Designing a minibinder against a bacterial putative HEPN domain protein

The surface that the binder covered on this putative HEPN domain protein was mostly helical. A stretch of charged side chains with an exposed leucine among them led into an aromatic patch of tyrosine, tryptophan and phenylalanine, and beyond that lay a proline-rich region and a loop histidine.

Target sequence: MNRWRDWYSQGVRDLEKACLDAEEGYHEWACFTAQQAAEKVTKALALRVGVEVWGHSVREILQVVSERVHIPPAVMDAARILDLYYIPPRYPNGFPSGRPADYFTRRESEEALRAARTILAFCEGVLSGERDA

Starting binder, 71 residues in three helices: DPEVAATNAELDAIMARAAEEVEAEGGLSEDEIHDAFMRALEEIQEILDEAIRRRQARRGDPSFDRRLGLQ

Computed backbone of the complex, before any changes:
């Protein structure tokens, strides 16, 4: 059964796309795409360890995964950061003046990418390292 | 960067339209709201990908295709 591999592969691609977005100056979309990458890889982890997860919060997904796997505090911190970048609940009322892009800079996209890499590295370790445990 | 700003304005307008449609429909579940925004985001990603490819092509930079495995 390779469904978790499909989710994982989609998440890895999303993270690479987020990097490209940020390098080209599209910081808002880099942040959102980084959140999507983390959502997909944590759903892959949930599927691999046999827990059911719902919704789009990376933190909530990892909370359920924690029933099977120890989740370091740094990984949960990264998830909380990425949940700030789940866009749909924030439209239209997050930006009182200017454009939404005016509220996202390289600082935000670098933070989002760092957080997503932290989550990916954790999930990768669990998904590919189980034979050694 | 004026090109980045112009692209962002187009993408923000797509999200704003999706938000207006969700509000006008009313009574949608959380999943239905999510799905509406994900459809808008698919359109946004297509436009953004093309914008990045054009910018890189003008610089002779093949990074987009190489890093995403399209070459």

All structures and outcomes here were computed, with binding judged from models of the complex and nothing measured. Each design was made from the best one so far, the parent, and compared with it.

The first design, R67K in the binder's third helix, was predicted to destabilize the complex. Arg67 had lain against the target's Glu16 and Leu20 and formed salt bridges with Glu16 and Glu23, whereas lysine made no lasting contact. The charge was unchanged, so the reach and broad guanidinium group of arginine probably mattered.

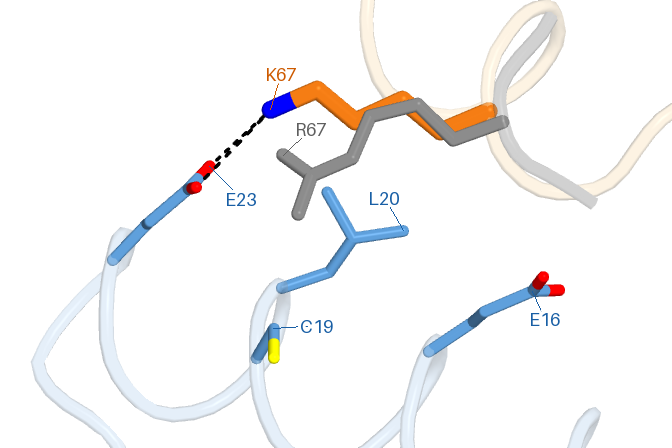
R67K near the target's Glu16, Leu20 and Glu23, with the old side chain gray, the new one orange and target residues blue. These views use one predicted model apiece and draw its polar contacts as dashes; the text follows the consensus of the predictions, so the two can differ.

With F37M in the second helix and F64N in the third, computed binding went down sharply. Position 37 moved from the target's Pro88 to Tyr91, while Asn64 gave up the phenylalanine's packing on Lys17 and Leu20. The binder's Arg67 also let go of Glu16, and its Gln45 lost a hydrogen bond to Lys17. Removing the hydrophobic cover at 64 seemed the likelier cause, though the swaps were not separated.

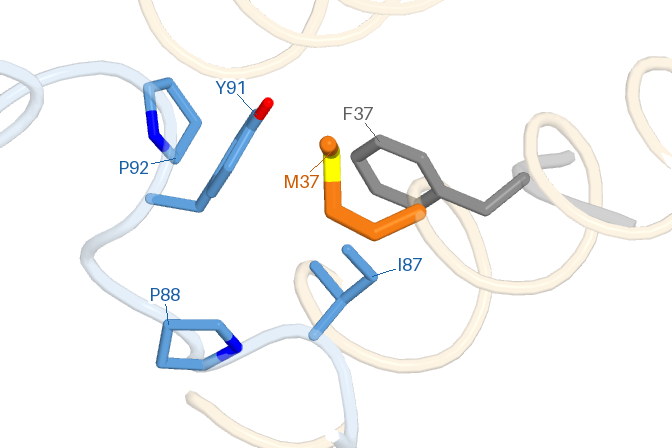
F37M beside the target's Ile87, Pro88 and Tyr91.

Pairing D12F in the first helix with R67L was expected to give a much weaker binder. Phe12 removed a like-charge approach to the target's Glu28 and packed on Glu28, Trp29 and Pro100, which looked reasonable in itself. Leu67 still touched the target's Glu16 and Leu20 but could form no salt bridges, and its neighbors in the third helix lost contacts too. The added nonpolar surface apparently did not make up for those losses.

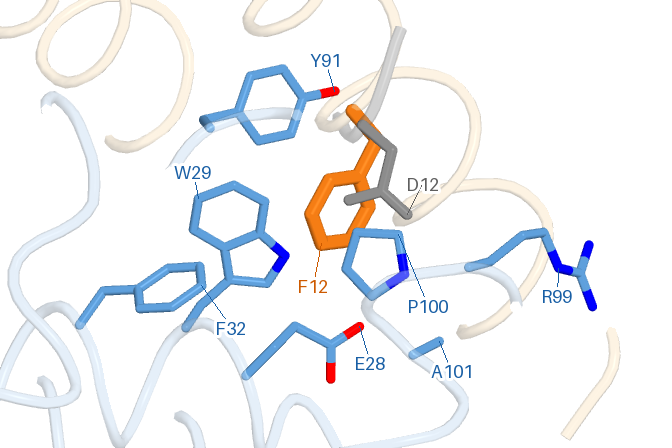
D12F among the target's Glu28, Trp29 and Pro100.

H34S, in the second helix, was predicted to hurt badly. His34 had both packed against and hydrogen-bonded to the target's His56 and Tyr86, while serine only grazed His56. The whole binder shifted, and its distant Phe64 came off the target's Lys17 and Leu20. That suggested the histidine was an anchor, with a ring that could span both partners where a short hydroxyl side chain could not.

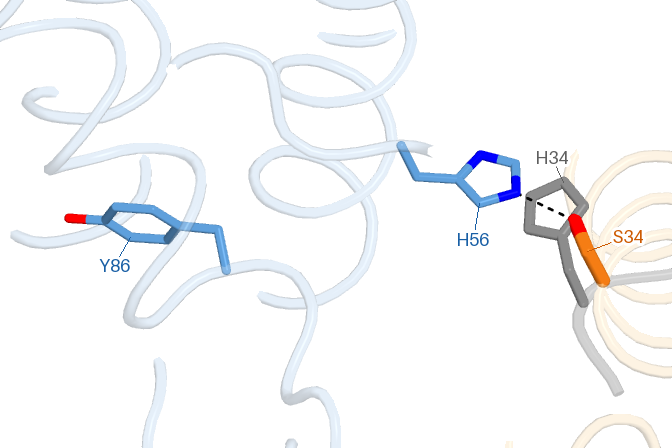
H34S facing the target's His56 and Tyr86.

The next design combined D31E and Q56M, both in the second helix, and computed binding went up. Position 31 had no persistent contact with either side chain. Gln56 had hydrogen-bonded to the target's Glu24, and methionine instead settled on Leu20, plausibly a good trade of an exposed polar bond for hydrophobic burial. The binder's Ile33 also reached the target's Pro89, while Phe37 left Pro88. Neither swap was tested alone, and both were carried forward in the new parent.

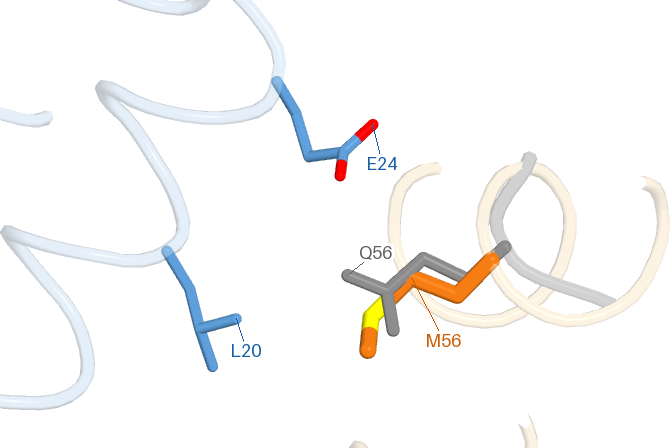
Q56M next to the target's Leu20 and Glu24.

I33T with A51L, again in the second helix, was predicted to destabilize the complex severely. Thr33 kept the contact with the target's Pro89, and Leu51 packed on Tyr26, which alanine had only brushed. However, the binder's Val4 and Thr7 lost Tyr26, and Asn8 lost its hydrogen bond to Trp29. The larger leucine may have crowded the first helix off the aromatic patch.

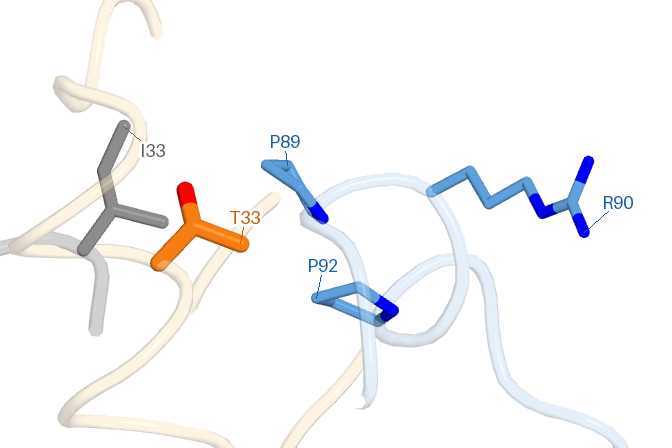
I33T near the target's Pro89, Arg90 and Pro92.

F37Y left computed binding about where it was. In this parent Phe37 rested on the target's Pro89, and tyrosine kept that contact, added Ile87 and hydrogen-bonded to the Pro89 backbone. The new bond may only have repaid the cost of taking a hydroxyl out of water. Phenylalanine stayed.

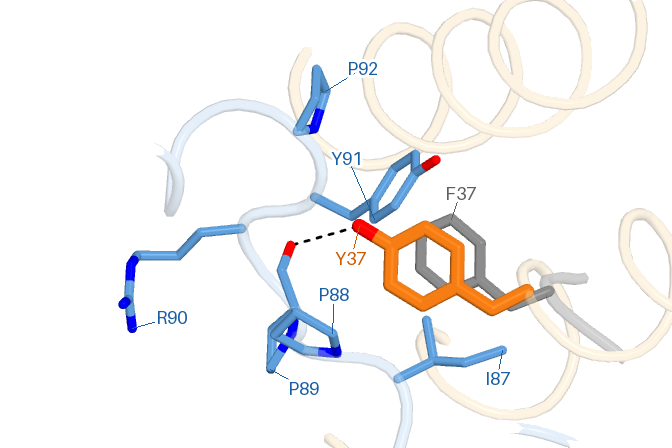
F37Y against the target's Ile87, Pro88 and Pro89.

The design carrying L48F and A51S in the second helix was expected to be a far weaker binder. Leu48 had fitted against the target's Tyr26 and Trp29, with Ala51 at the edge of Tyr26. The variant could not be placed reliably on the target, so there were no new contacts to read. A rigid ring might have been too bulky at 48, and serine favors helices less than alanine does, but both explanations were guesses.

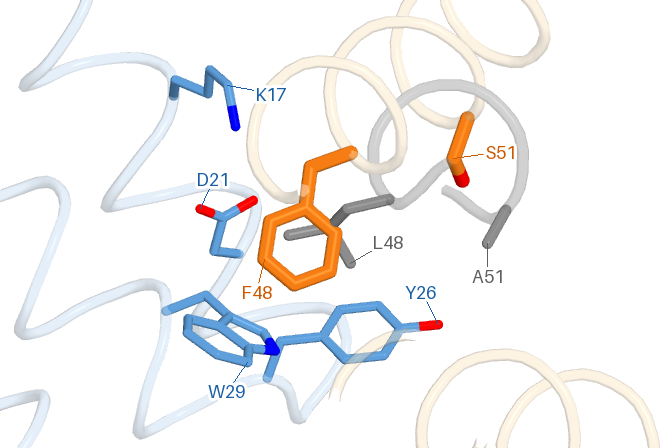
L48F and A51S with the target's Tyr26 and Trp29.

L41F, in the middle of the second helix, was predicted to stabilize the complex. Leucine had touched the target's Trp29 and Ile87, and phenylalanine kept both while extending to Phe32, Thr33 and Gln36. The binder's Phe37 also returned to Pro88 as Ile33 left Pro89. The ring seemed to fill a partly aromatic hollow that leucine had left incompletely occupied. This design became the parent.

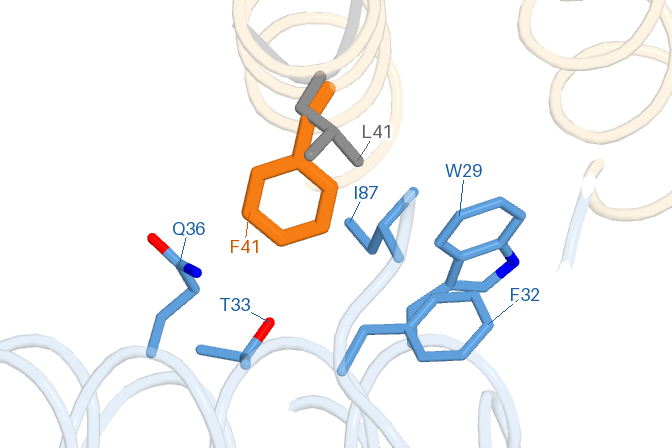
L41F among the target's Trp29, Phe32, Thr33, Gln36 and Ile87.

A16E in the first helix made no appreciable difference to predicted binding. Neither side chain held a contact with the target, so the extra charge presumably just faced solvent. The swap was not kept.

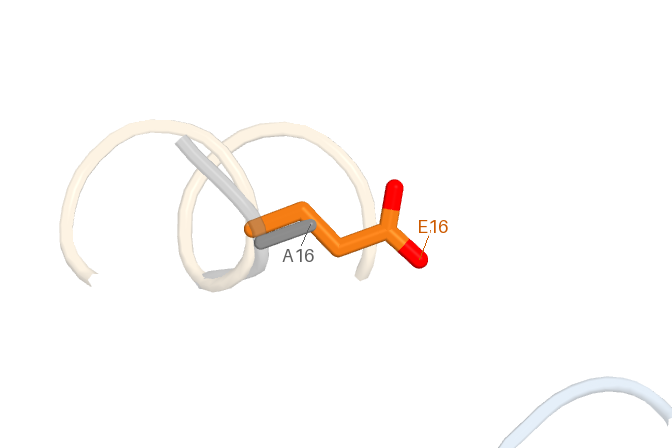
A16E, with no target residue close enough to be drawn.

Computed binding went down with L11K, also in the first helix. Leu11 had packed on the target's Trp29, and lysine did so too while adding a salt bridge to Glu28. New hydrogen bonds appeared elsewhere, but the binder's Asn8 and Met15 lost their hold on Trp29, and Phe41 lost Thr33. A charge at the rim of the tryptophan probably disturbed more than the salt bridge was worth.

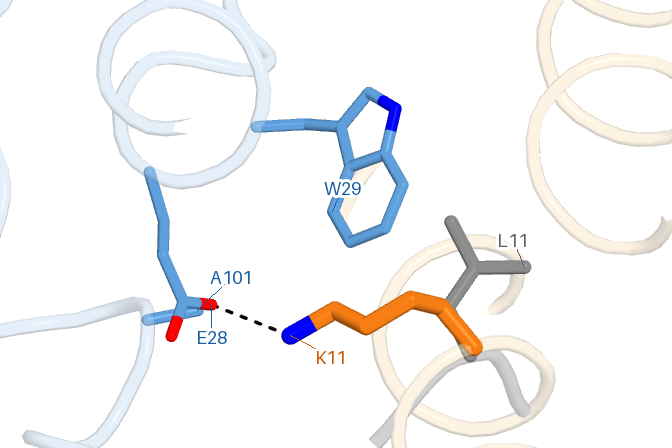
L11K beside the target's Glu28 and Trp29.

D12E together with F64L was expected to hurt. Glu12 remained close to the target's like-charged Glu28, but gained a salt bridge to Arg99 and hydrogen bonds with Tyr91 and Ala101. Leu64 kept the target's Leu20 and lost Lys17, and the binder's Arg67 again parted from Glu16. The echo of the design containing F64N pointed toward position 64, without proving it.

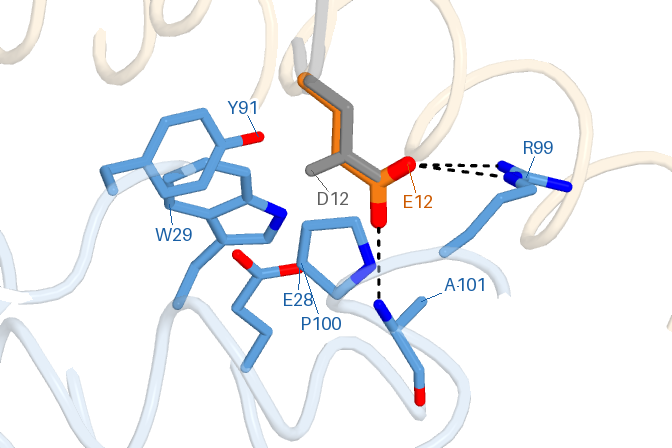
D12E near the target's Glu28, Tyr91, Arg99 and Ala101.

R55K, late in the second helix, was predicted to be roughly neutral. Arg55 had formed a salt bridge with the target's Glu24 and leaned on Tyr26. Lysine lost the tyrosine but kept the bridge, packing on Glu24 and hydrogen-bonding to its backbone. Either cation seemed adequate here, unlike at 67, and the parent was unchanged.

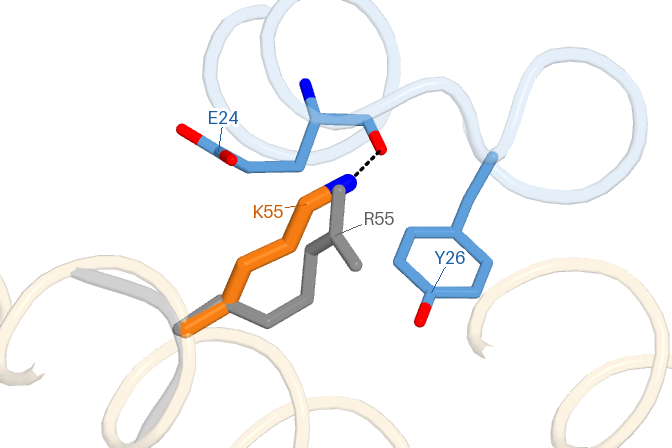
R55K with the target's Glu24 and Tyr26.

With F37V, computed binding again held about level. The parent's ring lay on the target's Pro88 and Tyr91, whereas valine touched Ile87, and the binder's Met15 slipped off Trp29. Since both tyrosine and valine were tolerated, position 37 appeared to have several ways to sit on this region. Valine was not adopted.

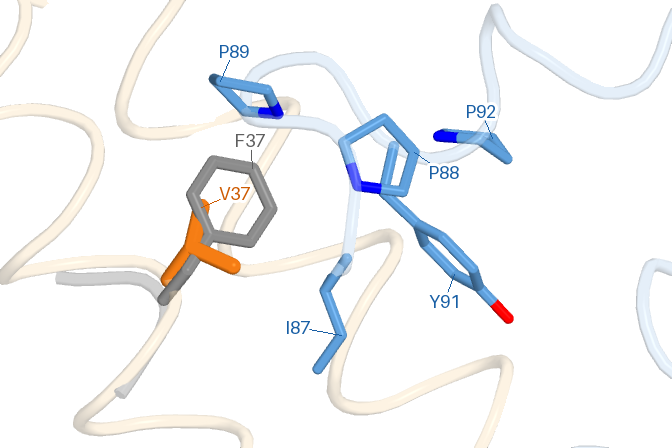
F37V next to the target's Ile87, Pro88 and Tyr91.

R59Q, at the end of the second helix, was expected neither to help nor to hurt. The salt bridge from Arg59 to the target's Glu24 gave way to a glancing contact, and the binder's Phe41 and Arg55 each shed a little packing. Arg55 still paired with that glutamate, which may have made a second bridge dispensable. The parent kept its arginine.

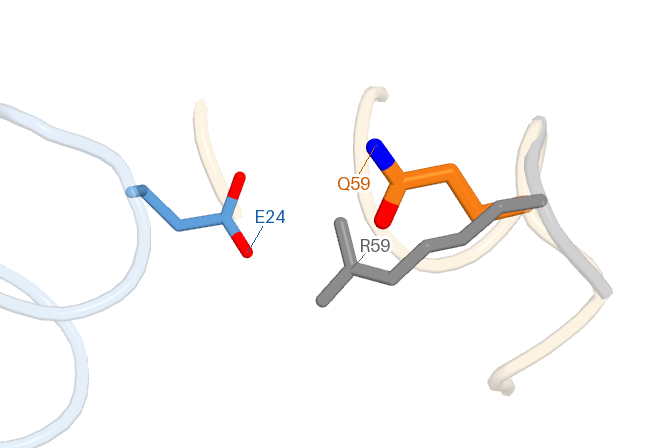
R59Q near the target's Glu24.

Combining I52F in the second helix with R67F sent computed binding steeply down. Ile52 had fitted among the target's Asp21, Glu24 and Tyr26, while phenylalanine lay on Leu20 and Glu24, abandoning the tyrosine. Phe67 packed on the target's Glu16 and Leu20 without arginine's salt bridges, and the binder's Gln45 switched from Lys17 to Asp21. Either swap could have contributed, though a nonpolar ring seemed a poor match for the glutamates facing 67.

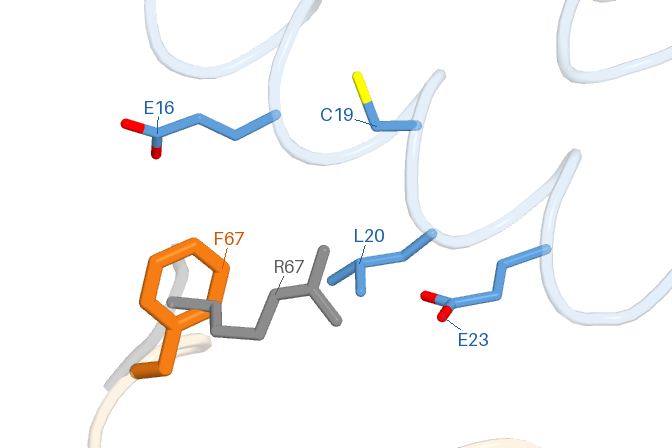
R67F by the target's Glu16, Leu20 and Glu23.

N8Y in the first helix was expected to make a weaker binder. Asn8 had hydrogen-bonded to the target's Trp29. Tyrosine replaced that bond with packing on Tyr26, Glu28, Trp29 and Ala101 and hydrogen bonds to the backbone of His27 and Glu28, while the binder's Arg55 lost Tyr26. These richer contacts did not readily explain the result, although the lost bond to the tryptophan may have mattered.

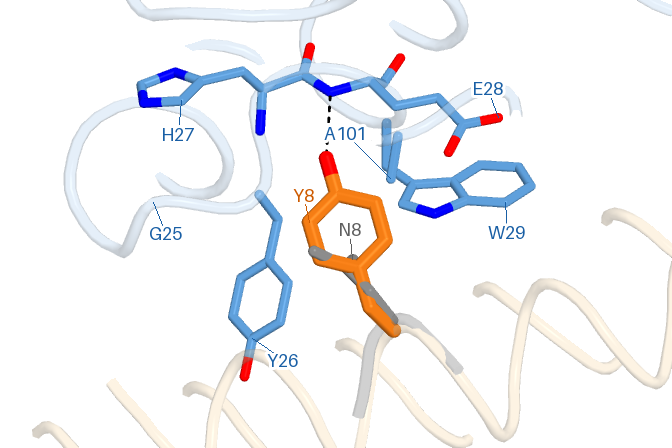
N8Y among the target's Tyr26, His27, Glu28, Trp29 and Ala101.

F64Q on its own was predicted to destabilize the complex. Where phenylalanine had covered the target's Lys17 and Leu20, glutamine scarcely reached Leu20 and Glu23. The binder's Asp12 gained a hydrogen bond to Tyr91, but Gln45 lost Lys17 and Arg67 lost Glu16. Arg67 had now come away from that glutamate with every replacement at 64, suggesting that the ring also held its neighbor in position.

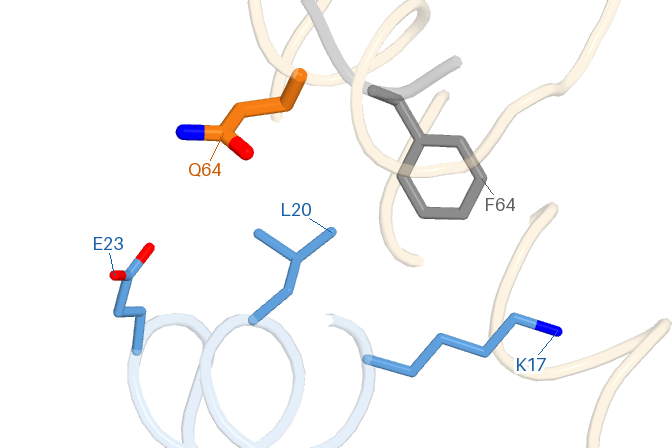
F64Q facing the target's Lys17, Leu20 and Glu23.

With I44S and L48V in the second helix, computed binding fell. Both smaller side chains kept their partners, the target's Trp29 for Ser44 and Tyr26 and Trp29 for Val48. Yet the binder's Asn8 and Gln45 lost hydrogen bonds to Trp29 and Lys17, Phe41 lost Thr33, and Asp49 came near the like-charged Asp21. Thinner packing over the aromatic patch probably let the helix settle less favorably.

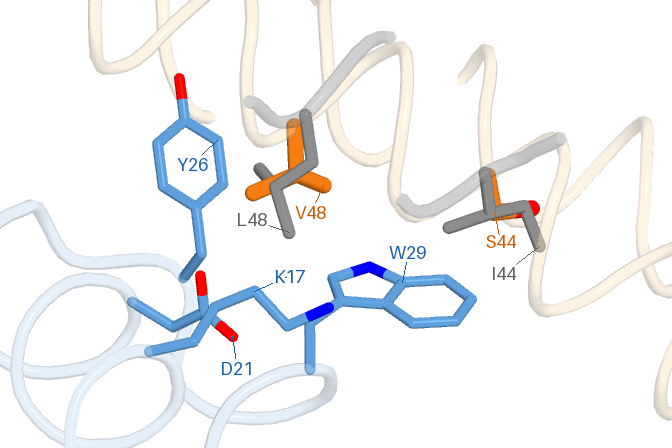
L48V and I44S over the target's Tyr26 and Trp29.

The best design overall was therefore the parent carrying D31E, L41F and Q56M. It was expected to be a much stronger binder than the start, and its interface was modelled with confidence.

Final sequence: DPEVAATNAELDAIMARAAEEVEAEGGLSEEEIHDAFMRAFEEIQEILDEAIRRRMARRGDPSFDRRLGLQ

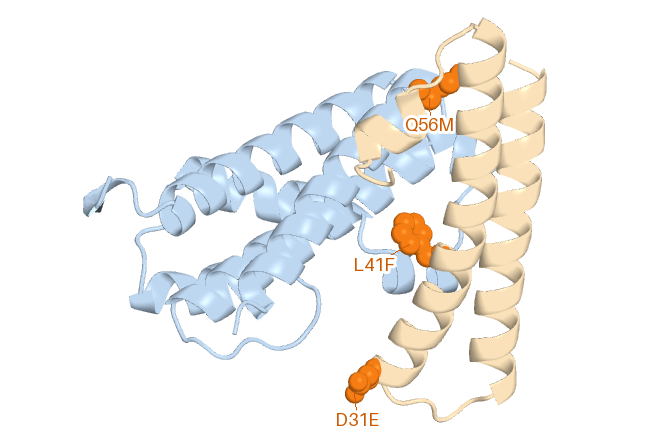
The whole final complex, with the target pale blue, the binder pale orange and side chains that differ from the start as orange spheres.

Taken together, the predictions favored close hydrophobic cover of the target's Tyr26 and Trp29, with Leu11, Ile44, Leu48 and Ile52 on the binder, a small Ala51, and Asn8 supplying a hydrogen bond. Extra bulk was rewarded at binder position 41, where phenylalanine reached from the target's Trp29 to Phe32, Gln36 and Ile87. At one end, the models preferred His34 against the target's His56 and Tyr86. At the other, they favored Phe64, and probably Met56, on the target's Leu20, with arginine at 67 to bridge Glu16 and Glu23.

Binder positions 16, 37, 55 and 59 were forgiving of the swaps tried singly. The predictions argued against shrinking His34, replacing Phe64 or Arg67, and putting a charge at 11 or a large ring at 8. On the evidence of paired swaps only, they also discouraged resizing the residues at 44, 48, 51 and 52. New contacts were a poor guide to computed binding when they came at the expense of those already surrounding the target's Trp29 and Leu20.